# Antibody variants against a Rap1a domain protein

The target was a Rap1a immunity protein domain-containing protein from Sphingomonadales. Its site was mostly helical, with a patch of leucines and alanines bordered by charged and polar residues.

Target sequence: MRFVFIGSVLLATTAPAAAAPGDMDVQTFLAKAEKLEKKGALALLSSDLKVLKREAEGAAKTYRTRIVADQEAGRQPHSCPPKGKQAMTSDELLGHLRSYPAAKRPSVSMKTAFADLMQKRFPCS

Starting antibody Fv: VH: QITLKESGPTLVKPTQTLTLTCTVSGFSLTEDAVNWIRQPPGKALEWLGVISGNGEKLYNAAFMSRLTITKDNSKNQVVLTMNNMDPVDTATYYCARLKQVRLFKFKMYWGQGTLVTVSS VL: DIQMTQSPSSLSASVGDRVTITCKASQDVGTFFAWYQQKPGKAPKLLIYDATSRDTGVPDRFSGSGYGTDFTFTISSLQPEDIATYFCQQLHEAPFTFGQGTKLEIK

Here is the predicted structure of the unmutated complex.
Amino acid sequence: MRFVFIGSVLLATTAPAAAAPGDMDVQTFLAKAEKLEKKGALALLSSDLKVLKREAEGAAKTYRTRIVADQEAGRQPHSCPPKGKQAMTSDELLGHLRSYPAAKRPSVSMKTAFADLMQKRFPCS
Amino acid sequence: QITLKESGPTLVKPTQTLTLTCTVSGFSLTEDAVNWIRQPPGKALEWLGVISGNGEKLYNAAFMSRLTITKDNSKNQVVLTMNNMDPVDTATYYCARLKQVRLFKFKMYWGQGTLVTVSS
Amino acid sequence: DIQMTQSPSSLSASVGDRVTITCKASQDVGTFFAWYQQKPGKAPKLLIYDATSRDTGVPDRFSGSGYGTDFTFTISSLQPEDIATYFCQQLHEAPFTFGQGTKLEIK
Repeated sequence: MRFVFIGSVLLATTAPAAAAPGDMDVQTFLAKAEKLEKKGALALLSSDLKVLKREAEGAAKTYRTRIVADQEAGRQPHSCPPKGKQAMTSDELLGHLRSYPAAKRPSVSMKTAFADLMQKRFPCS
Repeated sequence: QITLKESGPTLVKPTQTLTLTCTVSGFSLTEDAVNWIRQPPGKALEWLGVISGNGEKLYNAAFMSRLTITKDNSKNQVVLTMNNMDPVDTATYYCARLKQVRLFKFKMYWGQGTLVTVSS
Repeated sequence: DIQMTQSPSSLSASVGDRVTITCKASQDVGTFFAWYQQKPGKAPKLLIYDATSRDTGVPDRFSGSGYGTDFTFTISSLQPEDIATYFCQQLHEAPFTFGQGTKLEIK
């Protein structure tokens, strides 16, 4: 937290908290992903590629933790994926993100989007 | 069929300039990147540099002062130029395609390589 | 530069054996990581990309695992044609460095 003094009133200005992996909104994620796709192989040298990969992995990890916690507590899990690691292609993820109406994308986090995708792919019934 | 083929001299004298040409087919030099990599006999592979589809270049700092990579998209050719060759530069030289398969996934495919010997 | 340390440097095994080769990166490379097979006098051939994905046409006996700094390559049942040197490579940042290689031979 940083403080800025203005006149006789102390105003505390907080720097935005660093976003945890998976807190990026869908609109920002898609904008960066589309820019990287235009770069082709050169995307490998972009720091944004690593940022986006960390965001996607953070969303997946957060969701996995949620499912495990619900199962250990005897609660019905949010979705019912098959046992073991499940591969998800970037095409599947991006297609799902693009399915949100453009007006909604700034208000949906990658964590929320990933959970929505998992429930769509692996319903429990 | 995707191919990369390195061509150029097999013997170079110390202090001379090496020029190697990588001729590619089956993919576009405007989309994919091409790397140059070498392997001294019995030693580990060394990455030299890359030229991207849009012509941007990046060189290994260890070779940067004597290394140039260029390309001609219409001829499907990528050219390595390395100045002031020394016997320690004796190696098999490879060109290699770097392809983005998905947003986060990359593959590297190699040419056959060409042995360059630097000696008097 | 990111150093890639492979173990072992050489390995002898019998046909049918499970073979394991490890590679350690000096810093976190995520899954920007590949395994190659190189036979004498030939170019490296891509086996595994993105740490765990087999390239097209690569037999199921080849697998890769790991994330970050510690990576493992496995041949589940060694075949005579698997005699080669195996290399790891990081693709996290340039220069895209390689391990020293593991020479695999049949007993």

Residues were numbered sequentially along each chain, not by an antibody scheme. Each variant was built on and compared with the template, the best design up to that point. All structures and outcomes came from computational prediction of the interface, and none was measured.

## 1. Heavy-chain Q100S and light-chain F32Y

Together, Q100S and F32Y were predicted to weaken binding greatly. Heavy-chain Gln100 had rested against target Gly40, and light-chain Phe32 against target Leu44, Leu49, Lys50 and Lys53. The variant could not be placed reliably. Burying a hydroxyl near leucines may have been costly, but neither change was tested alone.

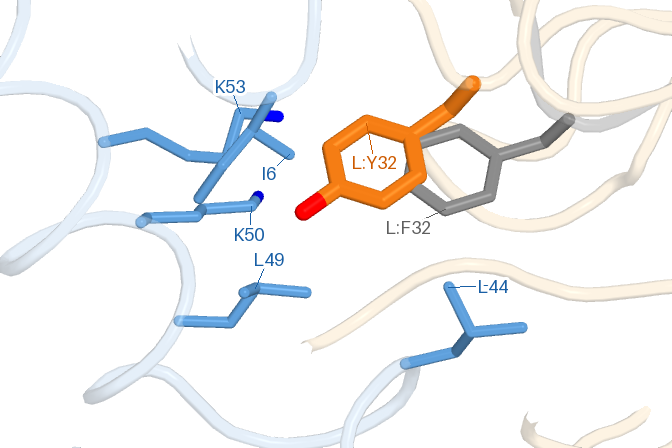
Light-chain F32Y near target Leu44, Leu49, Lys50 and Lys53, with the old side chain gray, the new one orange and target residues blue. Dashes in these pictures mark polar contacts in a single prediction; some don't hold up in repeat predictions, and the text doesn't count them.

## 2. Heavy-chain R102S

R102S was expected to enhance affinity and entered the template. In CDR-H3, Arg102 had formed a salt bridge with target Asp91, whereas serine hydrogen-bonded to target Ser90. Exposed salt bridges often contribute little, and the new bond may have come without the cost of immobilizing arginine.

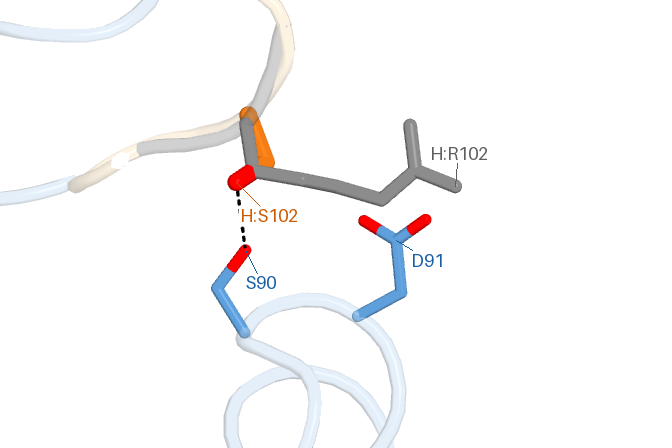
Heavy-chain R102S beside target Ser90 and Asp91.

## 3. Heavy-chain S102H

S102H was predicted to be very harmful, so serine stayed. Histidine lost the hydrogen bond to target Ser90, only grazing it and Thr89, and heavy-chain Phe106 lost contact with target Ala43. The rigid ring may have been unable to reach a good bonding geometry.

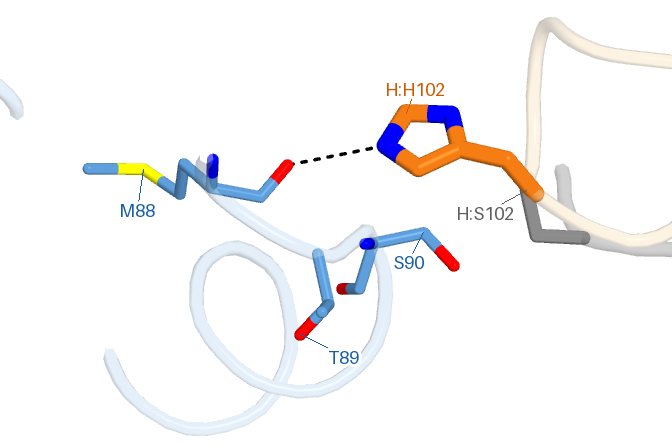
Heavy-chain S102H beside target Met88, Thr89 and Ser90.

## 4. Heavy-chain S52N and L58I

S52N with L58I was predicted to strengthen binding, and both CDR-H2 changes were carried forward. Asn52 kept serine's contact with target Leu42 and added hydrogen bonds to the backbone of target Lys39 and Leu42. Heavy-chain position 58 switched from target Leu45 to Leu42, which heavy-chain Val50 now also met, while CDR-H3 contacts with target Gly40 and Ala43 lapsed. The amide's reach and the enclosure of Leu42 plausibly helped, though their contributions were not separated.

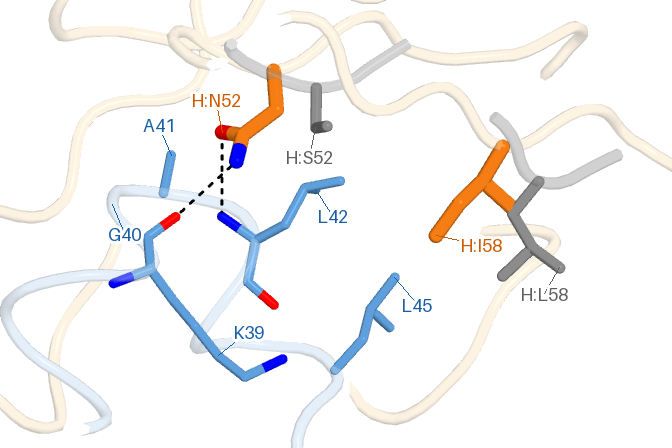
Heavy-chain S52N and L58I near target Lys39, Leu42 and Leu45.

## 5. Heavy-chain F104V and light-chain F32R

Combining F104V and F32R was expected to reduce affinity sharply. Both phenylalanines had lain against target Leu49 and Lys53, with heavy-chain Phe104 also reaching target Leu52 and Ser90, and light-chain Phe32 target Leu44. No dependable complex emerged. Replacing one ring with a small side chain and the other with a positive charge near lysine probably disrupted this hydrophobic cluster.

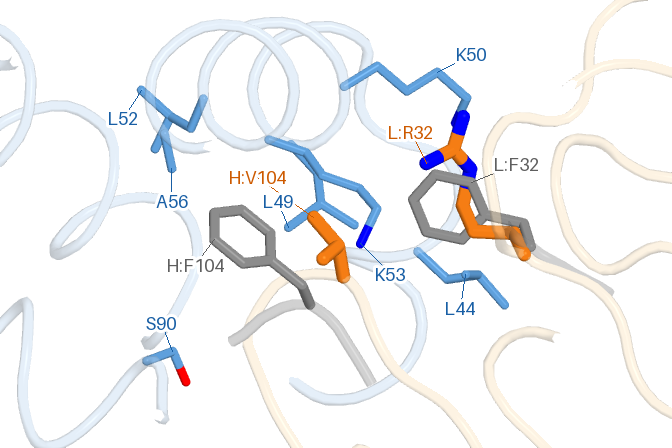
Heavy-chain F104V and light-chain F32R, overlaid on the template's pose, near target Leu44, Leu49, Leu52 and Lys53.

## 6. Heavy-chain N52I

N52I was predicted to weaken binding severely. Isoleucine touched target Leu42 and Leu45, but its side chain could not make asparagine's hydrogen bonds to the target backbone. The antibody shifted, and heavy-chain Val50, Glu56 and Ile58 all left target Leu42. New contacts with target Gly40 and Glu57 did not compensate, suggesting that the amide had anchored CDR-H2.

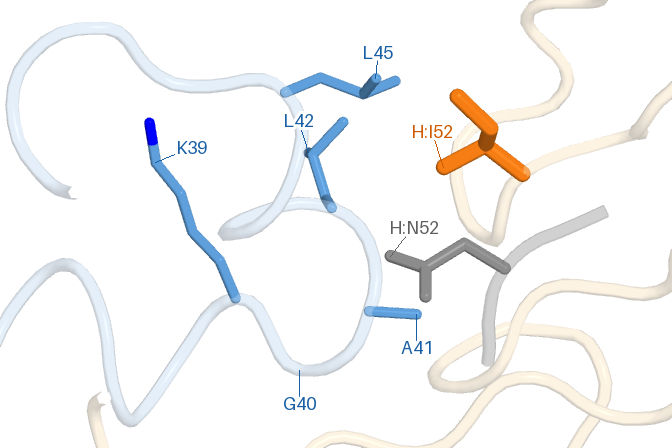
Heavy-chain N52I near target Lys39, Leu42 and Leu45.

## 7. Light-chain E93S

E93S was predicted to be harmless, but offered no advantage and was not kept. Glutamate and serine each only brushed target Leu45, consistent with a peripheral position where charge mattered little.

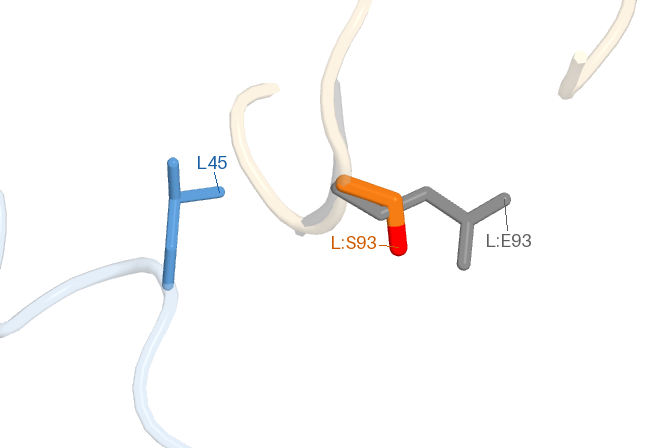
Light-chain E93S beside target Leu45.

## 8. Heavy-chain L98I

L98I was expected to reduce affinity. Like leucine, isoleucine contacted target Ala41 and Leu44, but the pose moved. Heavy-chain Asn52 lost its bonds to the target backbone, and heavy-chain Val50 left target Leu42. Branching closer to the main chain may have altered the fit enough to displace a neighboring loop.

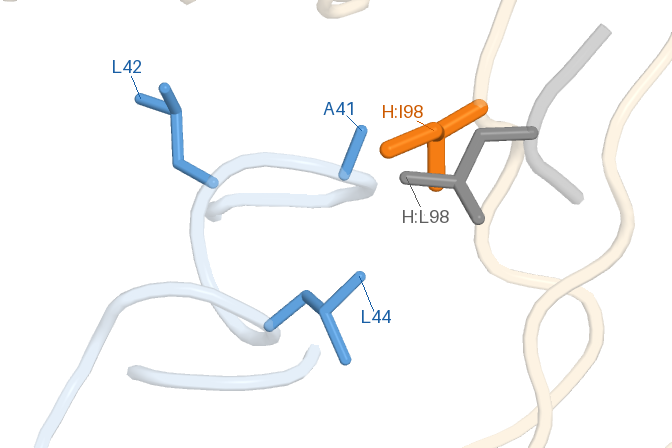
Heavy-chain L98I near target Ala41, Leu42 and Leu44.

## 9. Heavy-chain A33L and L103V

The pair A33L and L103V was predicted to be highly harmful. Heavy-chain Ala33 had scarcely reached target Ala41, whereas leucine pressed against it and Leu45. Heavy-chain Leu103 had contacted target Ala33, Leu49 and Leu94 and made a backbone hydrogen bond to target Ser90. Valine retained only Leu94 and turned toward target Leu36 and Glu37. The antibody moved and lost the heavy-chain Asn52 bonds. Added bulk in one loop, shorter reach in the other, or both could have been responsible.

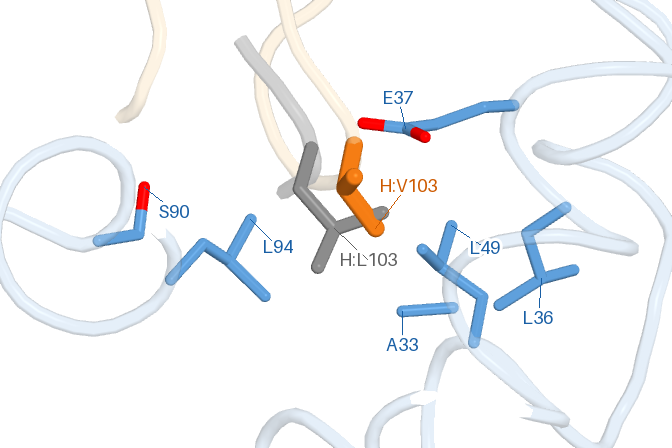
Heavy-chain L103V among target Ala33, Leu36, Glu37, Leu49, Ser90 and Leu94.

## 10. Light-chain L91F and H92D

L91F with H92D was predicted to weaken binding greatly. Phe91 kept leucine's contact with target Leu44. Asp92 kept histidine's packing and backbone hydrogen bond with target Lys50, and added a salt bridge to it. These contacts did not explain the result, although a shift in pose hinted that the larger ring fitted poorly.

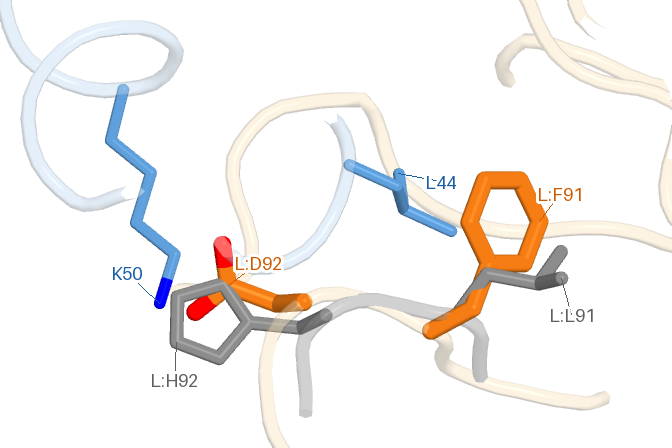
Light-chain L91F and H92D beside target Leu44 and Lys50.

## 11. Light-chain D50N and F96H

Made together, D50N and F96H were expected to reduce affinity. Neutral Asn50 gave up aspartate's salt bridge with target Lys53. Phe96 had covered target Leu44 and Leu45, while the more polar histidine merely skimmed Leu44. Either loss could have driven the accompanying change of pose, which broke the heavy-chain Asn52 hydrogen bonds.

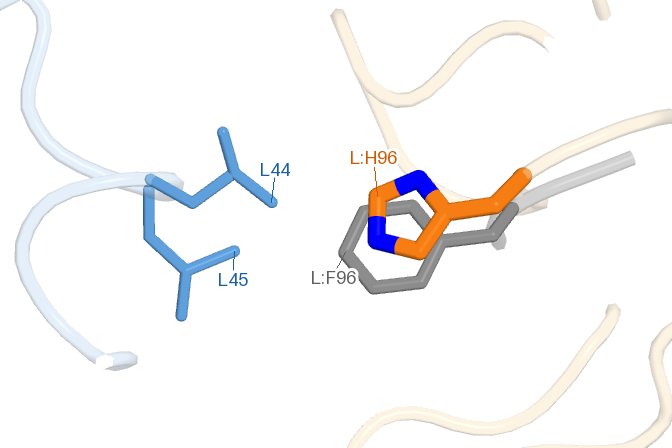
Light-chain F96H beside target Leu44 and Leu45.

## 12. Heavy-chain E31A and E56R

E31A plus E56R was predicted to be harmful. Position 31 had only marginal contact with target Ala41 before and after, while Arg56 largely lost glutamate's packing against target Leu42. That loss may have mattered, as may the more positive charge facing a site with several lysines.

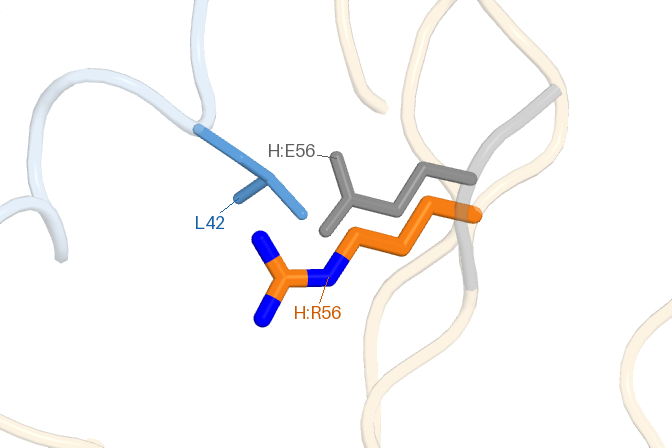
Heavy-chain E56R beside target Leu42.

## 13. Heavy-chain F104Q

F104Q alone was expected to reduce affinity drastically. Phenylalanine had sat against target Leu49, Leu52, Lys53 and Ser90, and with glutamine the antibody's placement became uncertain. A flexible, polar amide was probably a poor substitute for a broad ring against leucines and the hydrocarbon stem of lysine.

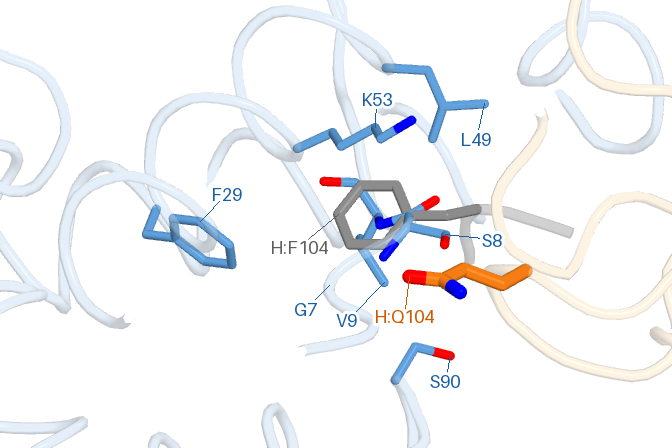
Heavy-chain F104Q near target Phe29, Leu49, Lys53 and Ser90.

## 14. Heavy-chain S102E and light-chain G30S

S102E with G30S was predicted to be helpful, and both changes joined the template. Heavy-chain Ser102 had by then retained only faint contact with target Ser90, whereas glutamate hydrogen-bonded to that residue's backbone and side chain. Light-chain Ser30 lightly touched target Lys53 and Glu57, where glycine had made no steady contact, and light-chain Tyr67 regained packing against Glu57. Glutamate's reach and ability to accept hydrogen bonds offered a plausible explanation, but neither change was isolated.

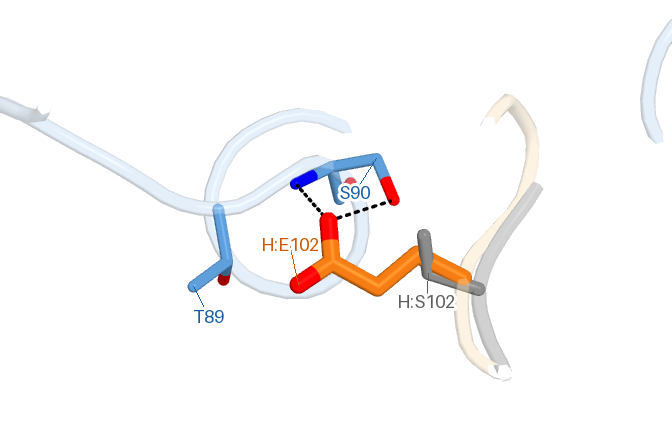
Heavy-chain S102E beside target Thr89 and Ser90.

## 15. Light-chain H92Q

H92Q was expected to leave affinity about unchanged and was not adopted. Glutamine preserved both the packing and the backbone hydrogen bond with target Lys50, so neither appeared to require the histidine ring.

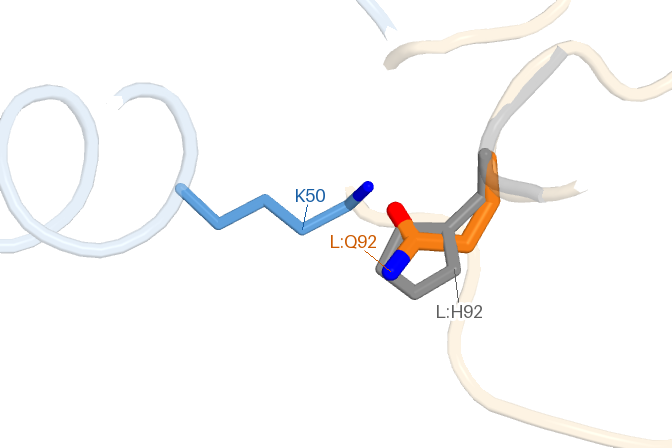
Light-chain H92Q beside target Lys50.

## Final design and target preferences

Variant 14 was the best overall and was predicted to bind far more strongly than the starting antibody. It carried heavy-chain S52N, L58I and R102E (by way of serine), together with light-chain G30S.

Final sequence: VH: QITLKESGPTLVKPTQTLTLTCTVSGFSLTEDAVNWIRQPPGKALEWLGVINGNGEKIYNAAFMSRLTITKDNSKNQVVLTMNNMDPVDTATYYCARLKQVELFKFKMYWGQGTLVTVSS VL: DIQMTQSPSSLSASVGDRVTITCKASQDVSTFFAWYQQKPGKAPKLLIYDATSRDTGVPDRFSGSGYGTDFTFTISSLQPEDIATYFCQQLHEAPFTFGQGTKLEIK

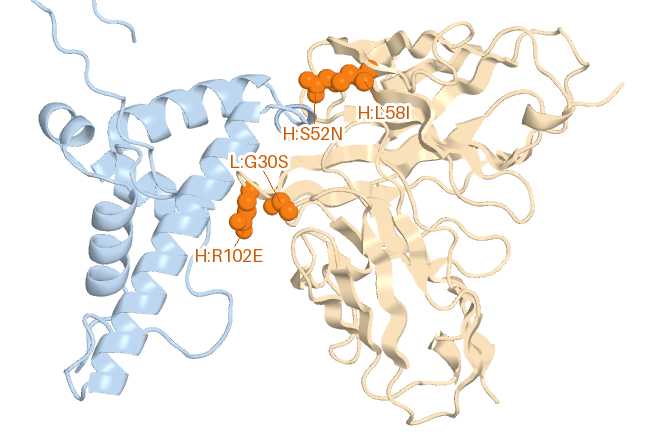
The whole final complex, with the target pale blue, the antibody pale orange and side chains that differ from the start as orange spheres.

The predictions favored hydrophobic cover over target Leu44, Leu45, Leu49 and Leu52. This came from phenylalanines at heavy-chain 104 and 106 and light-chain 32 and 96, with leucines at heavy-chain 98 and 103 and light-chain 91. Single changes supported heavy-chain Phe104 and Leu98, while the rest were inferred from paired changes or contacts alone.

Around that core, the models favored polar side chains able to bond to the target backbone. Heavy-chain Asn52 did so at target Lys39 and Leu42, with heavy-chain Val50, Glu56 and Ile58 surrounding that leucine, and heavy-chain Glu102 did so at target Ser90. Light-chain positions 92 and 93 tolerated glutamine and serine, respectively.

The predictions disfavored isoleucine at heavy-chain 52 or 98, histidine at heavy-chain 102 and polar replacements for the core rings. On paired evidence only, they also argued against extra bulk at heavy-chain 33 or light-chain 91, and against losing light-chain Asp50 or heavy-chain Glu56. Every variant that shifted the pose was predicted to bind more weakly, even when it gained contacts.